A binder at this site on the CENP-V/GFA domain-containing protein from Mycosphaerellales had to cover a largely polar surface of strands and loops, with charged side chains scattered among a few hydrophobic ones. Burying polar groups costs them their water, so a partner must offer something in return. None of the binders below was made or assayed; their structures and binding outcomes were all computed.

Target sequence: MAPSEKLKEDNPIYFGGSCACGRITYESRCMPTSSSACHCVTCRKLSGAAFQCFPDVSSKEVTFYDNKEHLRHEGLPKDDIGGLEFLRLSSAGERAFCVDCHTPLAMRYKHQPDVTGITLGSVDEQTILDERVKEALRPKARIFMEQNAWWFEPKDDGLRTHQRFGGSFEQDMKAWELRARRTAKM

Starting binder, a 63-residue minibinder: GREEKEKKLIKQLKEIVKDTIKEYKKLLKKNSGDSEKSEEIFKRFLRILQWRLEMAIKAYLNQ

Predicted starting complex, target first:
């Protein structure tokens, strides 16, 4: 598990992004390690589109800023801070957004606290100087195709597709939920 | 009031410039002697500085 960018920790910013009104920004010090397009109903409703894209970064390597409260937080906070607030529309996921303009910015699954999904639509291209970062940000798979919108047909673009989550993700999430209910202390 | 918000913004913009310059100097020092990479680092500095300032100003104007 050694990302190719480990030796480049002297690069302070690989990419950054913002909400529509400029209040919340973020800066990633690492390359995305995966990227997916999610077609689930919640993602469709929150984006107003057929899917939301989430490049994943290490939670330790992203910093969030609130330009109105002049706040800075290393990693996605555990709960609301300033104008960065959370929606918890399922037992597993937490979604962060700007309280002022409602731009979705990030999400995290509770069983994977070290991974933060950044909303690709909030990434600001002018912050990207390395073409490899653009490629790493591009979605590599489509997930939750069983909930795909009736009005949208993805083109055959070579992406892997999954009806729900891929791999062992769903099993890992259920195992975590069981442990959390029984002992809670980790 | 308004005057307090304006003073806070000016302070924020000053800090953005100061922090971004500090980062650029660190990167340039680490890559001194590589002319092509130094030029790339300066271009990065300008783009990031512009973006950070734009977002702070945008947040102020949208309140």
């Amino acid at each position: 598990m050694a990302p190719s960018e480990k030796l480049k920790e002297d690069n302070p910013i690989y990419f950054g992004g913002s909400c529509a009104c400029g209040r919340i920004t973020y800066e990633s010090r690492c390359m995305p390690t995966s990227s997916s397009a999610c077609h689930c109903v919640t993602c469709r409703k929150l984006s107003g589109a057929a899917f939301q894209c989430f490049p994943d970064v290490s939670s330790k390597e992203v910093t969030f800023y609130d330009n109105k409260e002049h706040l800075r937080h290393e990693g996605l906070p555990k709960d609301d801070i300033g104008g960065l607030e959370f929606l918890r529309l399922s037992s597993a996921g937490e979604r962060a957004f700007c309280v002022d303009c409602h731009t979705p910015l990030a999400m995290r699954y509770k069983h994977q606290p070290d991974v933060t999904g950044i909303t690709l639509g909030s990434v600001d291209e002018q912050t990207i100087l390395d073409e490899r970062v653009k490629e790493a940000l591009r979605p590599k798979a489509r997930i939750f195709m069983e909930q795909n919108a009736w009005w949208f047909e993805p083109k055959d673009d070579g992406l892997r597709t999954h009806q729900r989550f891929g791999g062992s993700f769903e099993q890992d999430m259920k195992a975590w939920e069981l442990r959390a209910r029984r002992t809670a202390k980790m | 009031g308004r005057e307090e918000k304006e003073k806070k913004l000016i302070k924020q913009l000053k800090e953005i410039v100061k922090d971004t310059i500090k980062e650029y100097k660190k990167l340039l020092k680490k890559n001194s002697g590589d002319s092509e990479k130094s030029e790339e680092i300066f271009k990065r500095f300008l783009r990031i500085l512009q973006w950070r300032l734009e977002m702070a100003i945008k947040a102020y104007l949208n309140q």

The binder's second helix supplied most of the starting contacts, from R44 to N62, while its first helix reached target D10, P12, N67 and H70. Each design was built on and compared with the best so far, called the reference.

The binder bearing R47A, M55E and A59V was predicted to fall far short of the reference, the starting sequence. A47 still touched target L129, and V59 settled against target G22, R23 and K68. E55 kept methionine's contacts with target S18 and T25 but put a negative charge near target D124, while binder K58 and N62 lost their hydrogen bonds to the target backbone. Repulsion may have contributed, though no swap was tested alone.

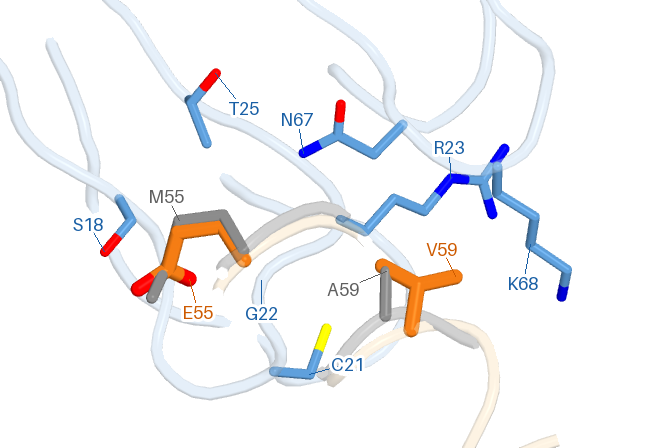
M55E and A59V near target S18, G22, R23, T25 and K68, with old side chains gray, new ones orange and target residues blue. Each close-up shows one of several predicted models, with close polar atoms joined by dashes; the text goes by what most predictions agree on, which may be fewer bonds.

The predicted consequence of Q12Y was stronger binding. Tyrosine kept glutamine's hydrogen bond to target N67 and its contact with target H70, and it also lay against N67, as binder A59 now did. The ring probably added buried surface without sacrificing the polar interaction. This design became the reference.

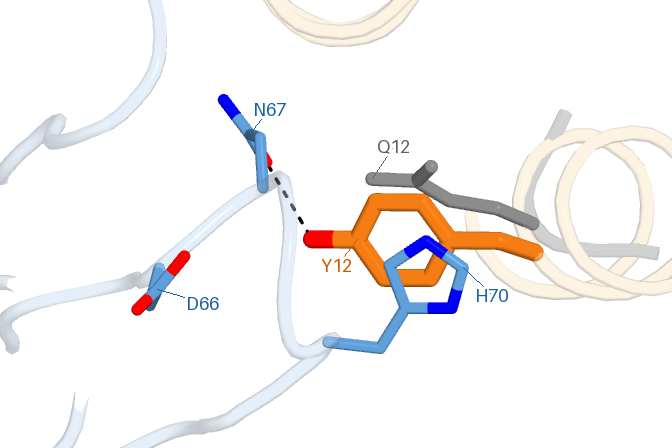
Q12Y beside target D66, N67 and H70.

The D19N variant was expected to keep the affinity of the reference. Neither side chain made lasting contact with the target, which may be why removing the charge mattered little, although binder L27 slipped off target P12. The swap was not kept.

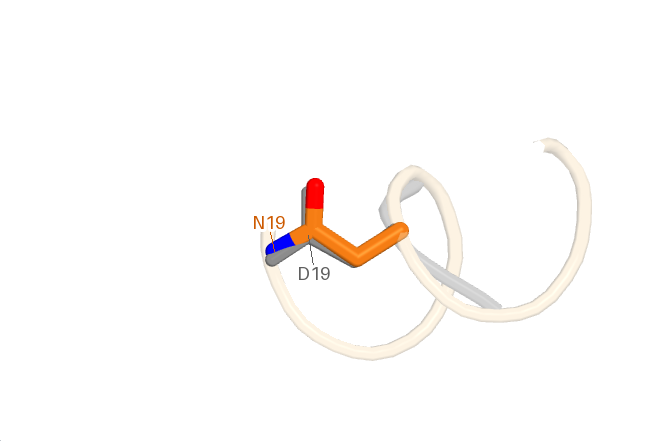
D19N, with no target residue close enough to draw.

R52N, when modeled, appeared to impair binding severely. Arginine had formed a salt bridge with target E27, which the shorter, neutral asparagine only grazed. Binder R47 and K58 also lost contacts with target L129 and G22, while binder E23 gained one with target I13. As a lone swap, it argued that the charge pair was important, and R52 stayed.

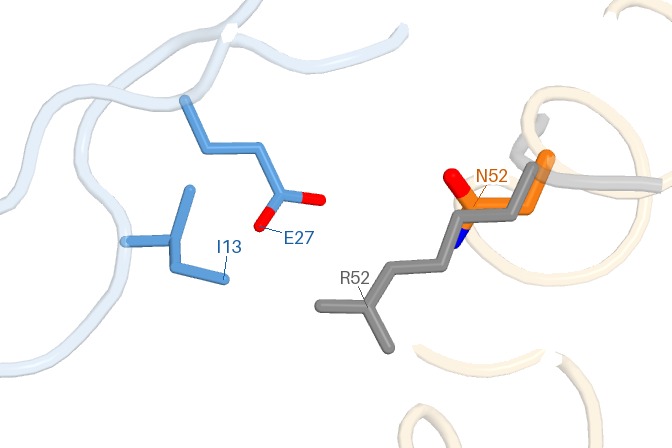
R52N beside target I13 and E27.

Under E23R, predicted affinity held steady. Glutamate had only brushed target L7, whereas arginine hydrogen-bonded to the backbone of target E9 and N11 and rested on target I13. Binder D19 also paired with target R72. The added contacts brought no clear benefit, and the swap was dropped.

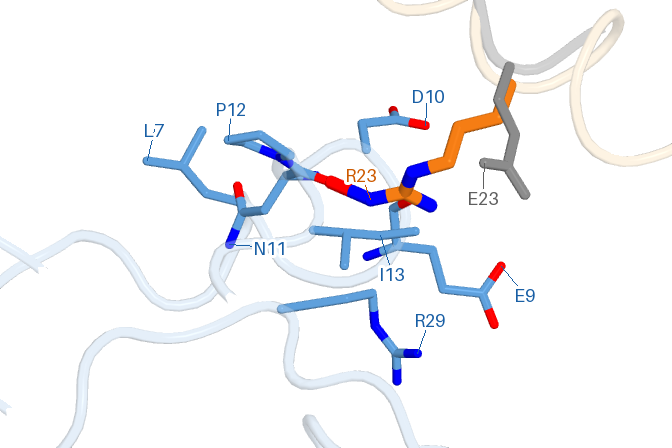
E23R near target L7, E9, N11 and I13.

The modeled interface after K8H and L9F was plausibly as stable as before. H8 added a hydrogen bond to target H70, which lysine had simply leaned on, and F9 remained as marginal there as leucine. Binder K58 and A59 lost contacts with target G22 and N67, perhaps offsetting the new bond. Neither swap was kept.

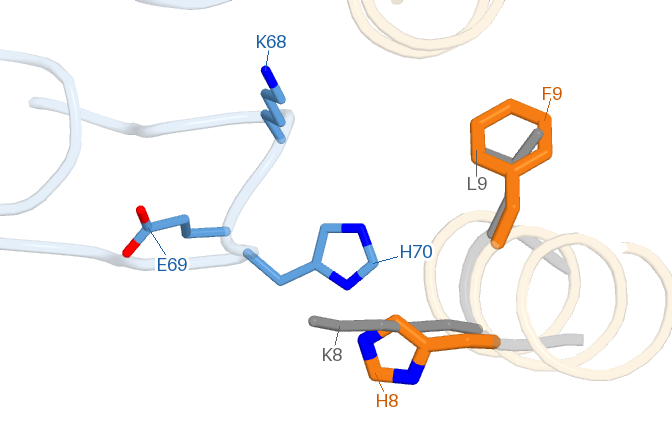
K8H and L9F near target K68, E69 and H70.

The binder bearing R44H and M55N outperformed the reference in prediction. In the reference, R44 had bonded to the backbone of target I13 and touched target L129. Histidine lay against both and bonded to the backbone of target T127, suggesting that a compact polar ring fitted well between these hydrophobic side chains. N55 stayed on target T25 and traded target S18 for G22, while binder R47 moved from target L129 to Q126. The two contributions could not be separated here, and both swaps entered the reference.

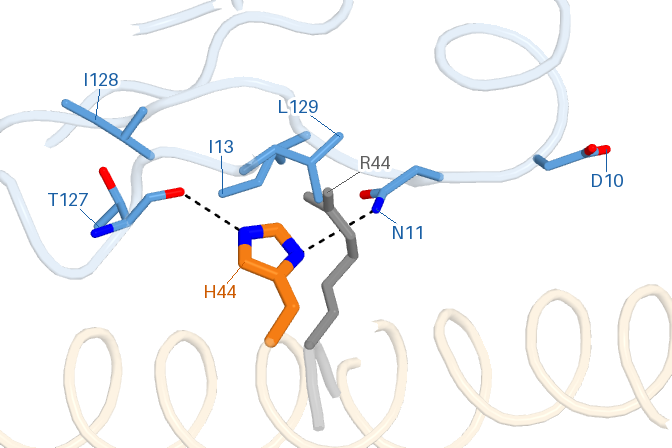
R44H among target I13, T127, I128 and L129.

Y24R with Q63L had the computed consequence of weakening binding. Arginine gave up tyrosine's contact with target P12, and leucine lost glutamine's light touch on target K68. Binder R47 and N62 also lost their hydrogen bonds to the backbone of target Q126 and C21, despite new contacts elsewhere with target D10 and N67. Aromatic rings pack well on proline, so losing Y24 was one possible cause. The reference stood.

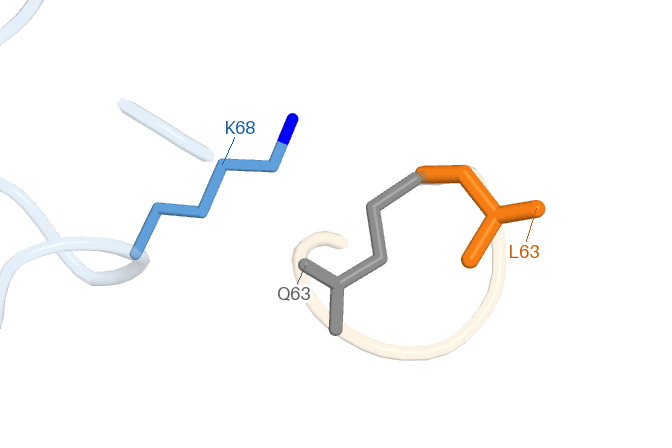
Q63L near target K68.

The Y60F variant was predicted to match the reference in affinity. Neither ring engaged the target consistently, so the hydroxyl seemed dispensable, although binder R47 lost contact with target Q126. The swap was not adopted at this step.

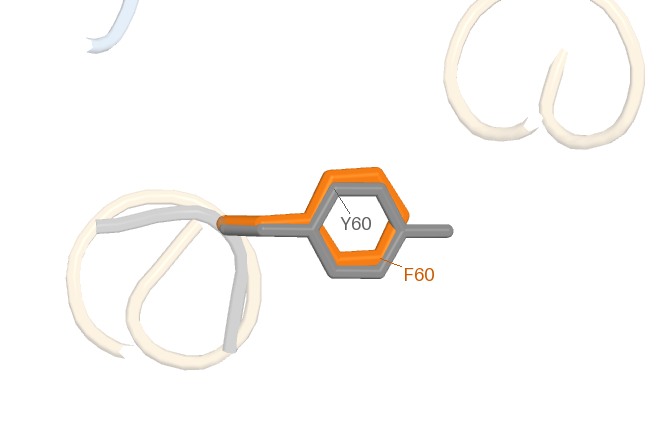
Y60F, with no target residue near enough to be shown.

Modeled together, Y24V, W51L and K58Y appeared to damage binding badly. W51 had spread across target G16, G17, T25, E27, D124, Q126 and T127, with a hydrogen bond to D124. Leucine reached only T127. V24 left target P12, Y58 touched target G22 instead of C21, and the binder shifted, losing the hold of its H44 on target T127 and L129. New salt bridges to target R72 did not compensate. Glycines leave room for a broad, flat ring, making the loss of tryptophan a likely, though unisolated, cause. All three swaps were discarded.

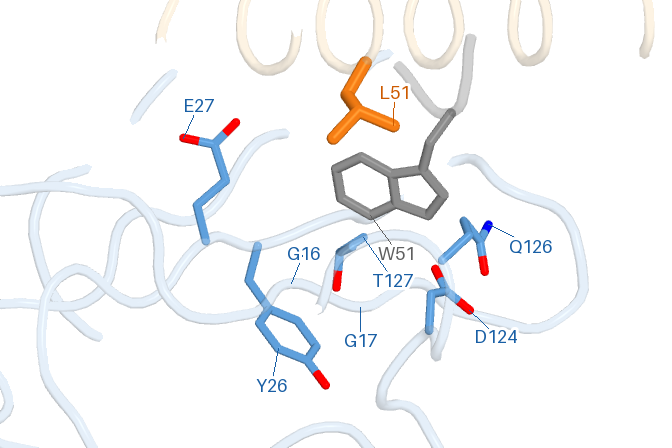
W51L against target G16, G17, E27, D124, Q126 and T127.

Under L27Q, F45Y and Y60F, computed affinity went up. Q27 rested on target P12 as leucine had, and F60 stayed clear of the target. Where F45 had made no lasting contact, Y45 hydrogen-bonded to the backbone of target I13, and binder H44 moved its bond from target T127 to that same residue. Since Y60F alone had been neutral, the new hydroxyl at 45 was an attractive explanation, but L27Q could not be excluded. All three swaps passed into the reference.

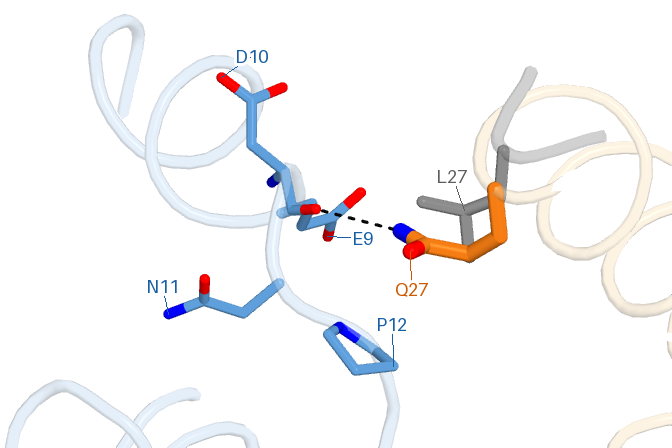
L27Q beside target E9, D10, N11 and P12.

After Y12N and H44W, the modeled interface was plausibly much less stable. N12 kept the hydrogen bond to target N67 and the contact with target H70, but lacked the ring's packing on N67. W44 spread over target I13, T127, I128 and L129 without histidine's backbone bond. Binder Y45 lost its bond to target I13 too, binder Q27 left target P12, and the salt bridge from binder E23 to target R29 broke. The larger ring may have crowded this region, although Y12N could share the blame. Neither was retained.

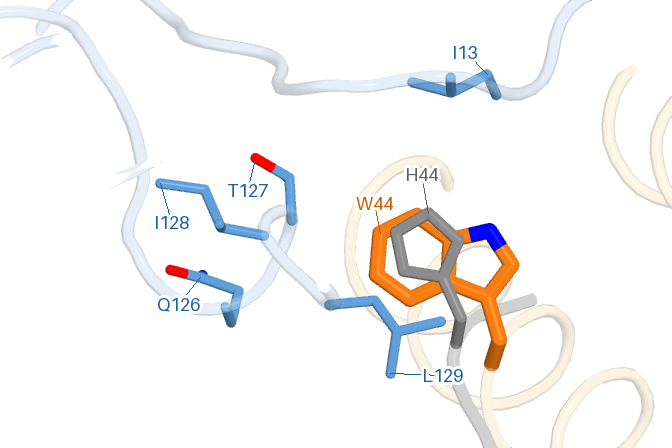
H44W among target I13, T127, I128 and L129.

The binder bearing K26T was predicted to perform like the reference. Lysine and threonine both just skimmed target E9, suggesting that the positive charge had contributed little. K26 remained.

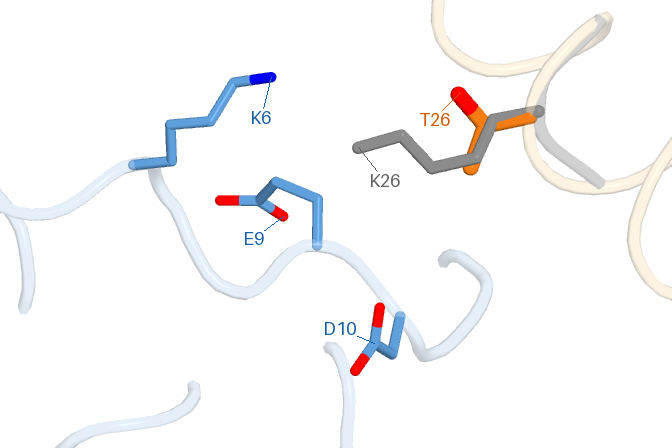
K26T near target K6, E9 and D10.

The expected consequence of K30Y, R47T and W51A was weaker binding. Y30 touched and hydrogen-bonded to target D10, where lysine had bonded to the backbone, and T47 sat more closely on target Q126 than arginine had. Alanine, however, gave up tryptophan's broad footprint and its bond to target D124, keeping only faint contact with target Q126 and T127. This again implicated W51, although the contacts did not explain why the drop was smaller than in the design containing leucine. The reference was unchanged.

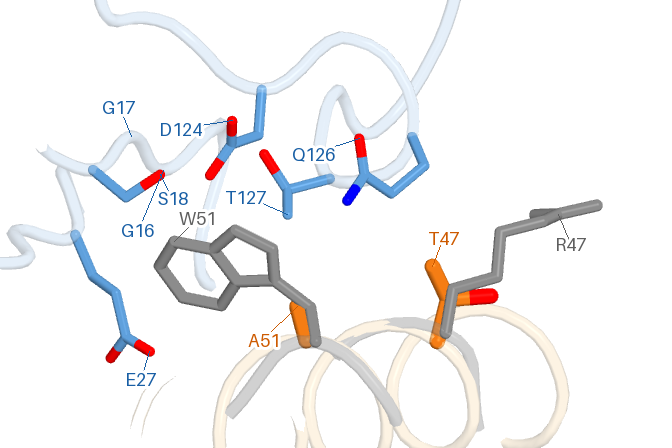
W51A and R47T near target G16, G17, D124, Q126 and T127.

The variant with Y45F and N62G was predicted to lose affinity. Each swap removed a hydrogen bond to the target backbone, at I13 and C21 respectively. Binder H44 returned from target I13 to T127, and binder K30 lost its bond to target D10. The result supported a role for these polar side chains without showing which mattered more, and both were retained.

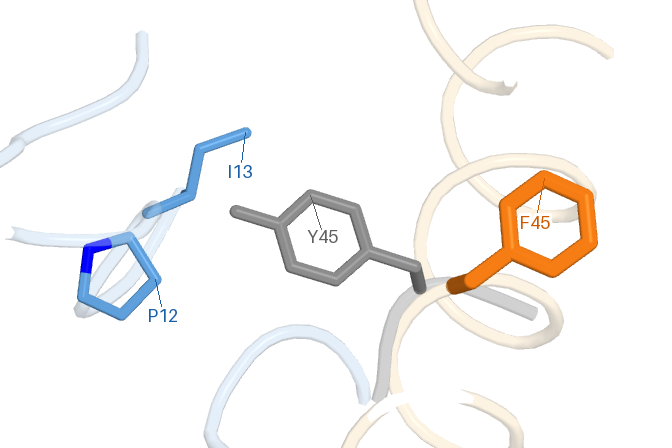
Y45F beside target P12 and I13.

In the model, H44T, Y45M and A56F appeared to impair binding sharply. T44 still touched target L129, but neither it nor M45 bonded to the backbone of target I13 as their predecessors had. Binder Q27 and K30 also lost their contact with target P12 and bond to target D10, respectively. F56 gained packing on target N67 while binder A59 lost it, and new bonds to target S18 and C21 did not rescue the design. Losing the attachment at I13 was a plausible cause, and the swaps were dropped.

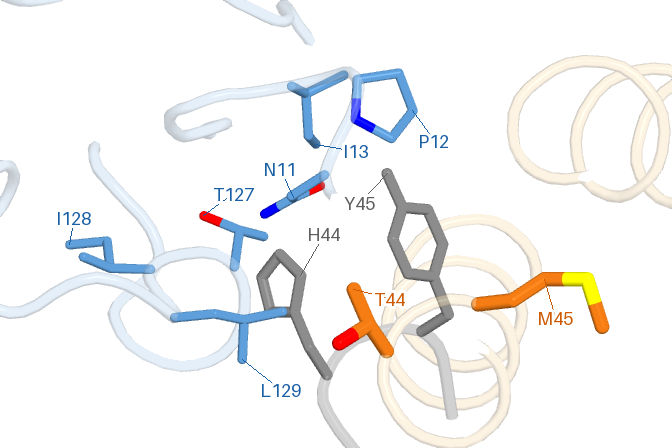
H44T and Y45M near target I13, T127 and L129.

Under K26A, S38E and N55M, expected affinity stayed level. A26 lost lysine's faint touch on target E9, and position 38 remained out of contact. M55 kept target T25 and went back from target G22 to S18. Methionine and asparagine thus seemed interchangeable, hinting that R44H had supplied the earlier joint gain. The reference was kept.

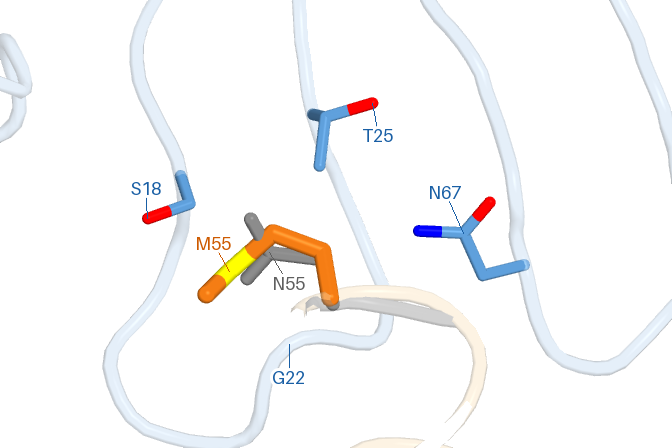
N55M beside target S18, G22 and T25.

The computed interface after K26E was plausibly as stable as the reference's. Glutamate made no sustained contact where lysine had grazed target E9. With threonine and alanine also tolerated, position 26 seemed too peripheral for charge to matter, and the swap was not kept.

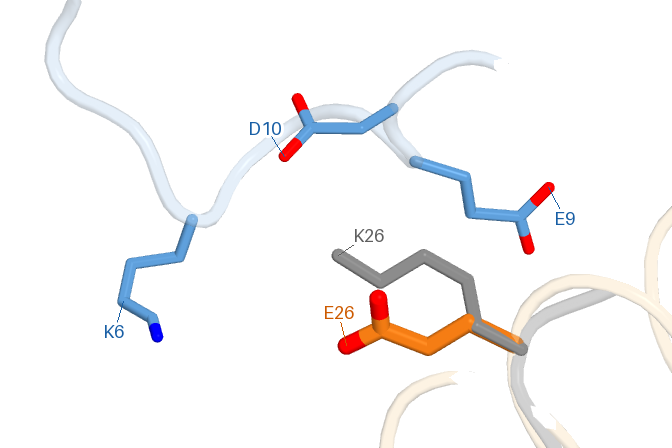
K26E near target K6, E9 and D10.

The best design overall carried Q12Y, L27Q, R44H, F45Y, M55N and Y60F. It was predicted to bind far better than the start, with a confidently modeled interface.

Final binder: GREEKEKKLIKYLKEIVKDTIKEYKKQLKKNSGDSEKSEEIFKHYLRILQWRLENAIKAFLNQ

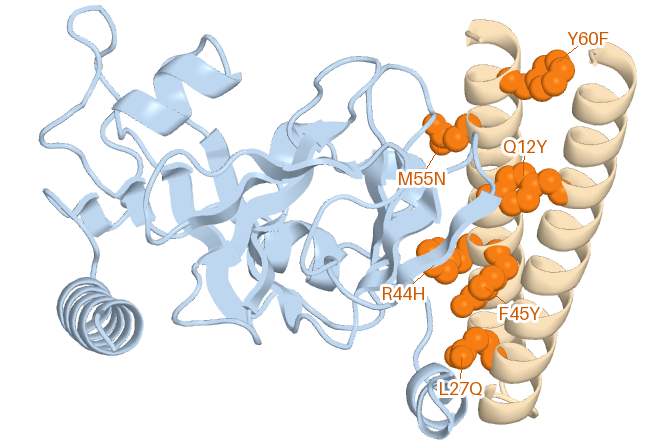
The final complex, with the target pale blue, the binder pale orange and side chains that differ from the start as orange spheres.

For this target, the predictions favored a broad aromatic side chain and a charge pair at the center: binder W51 over target G16 and G17, bonded to target D124, and binder R52 paired with target E27. On one flank they favored binder Y12, packing on target N67 and H70 while keeping a hydrogen bond. On the other they favored polar rings, binder H44 and Y45, bonded to the backbone of target I13, with binder I48 packed alongside. Binder K58 and N62 bonded to the target backbone at A20 and C21, although their individual worth was not isolated. Position 55 accepted methionine or asparagine, and positions 8, 9, 19, 23, 26, 38 and 60 tolerated the swaps tried.

The clearest thing to avoid was a short, neutral residue at binder position 52. With less certainty, because the swaps came in groups, the predictions also disfavored shrinking W51, placing an acid at 55 near target D124, putting tryptophan or threonine at 44, replacing Y24, and removing the hydrogen-bonding groups at 45 and 62. Extra contacts alone did not reliably improve predicted binding.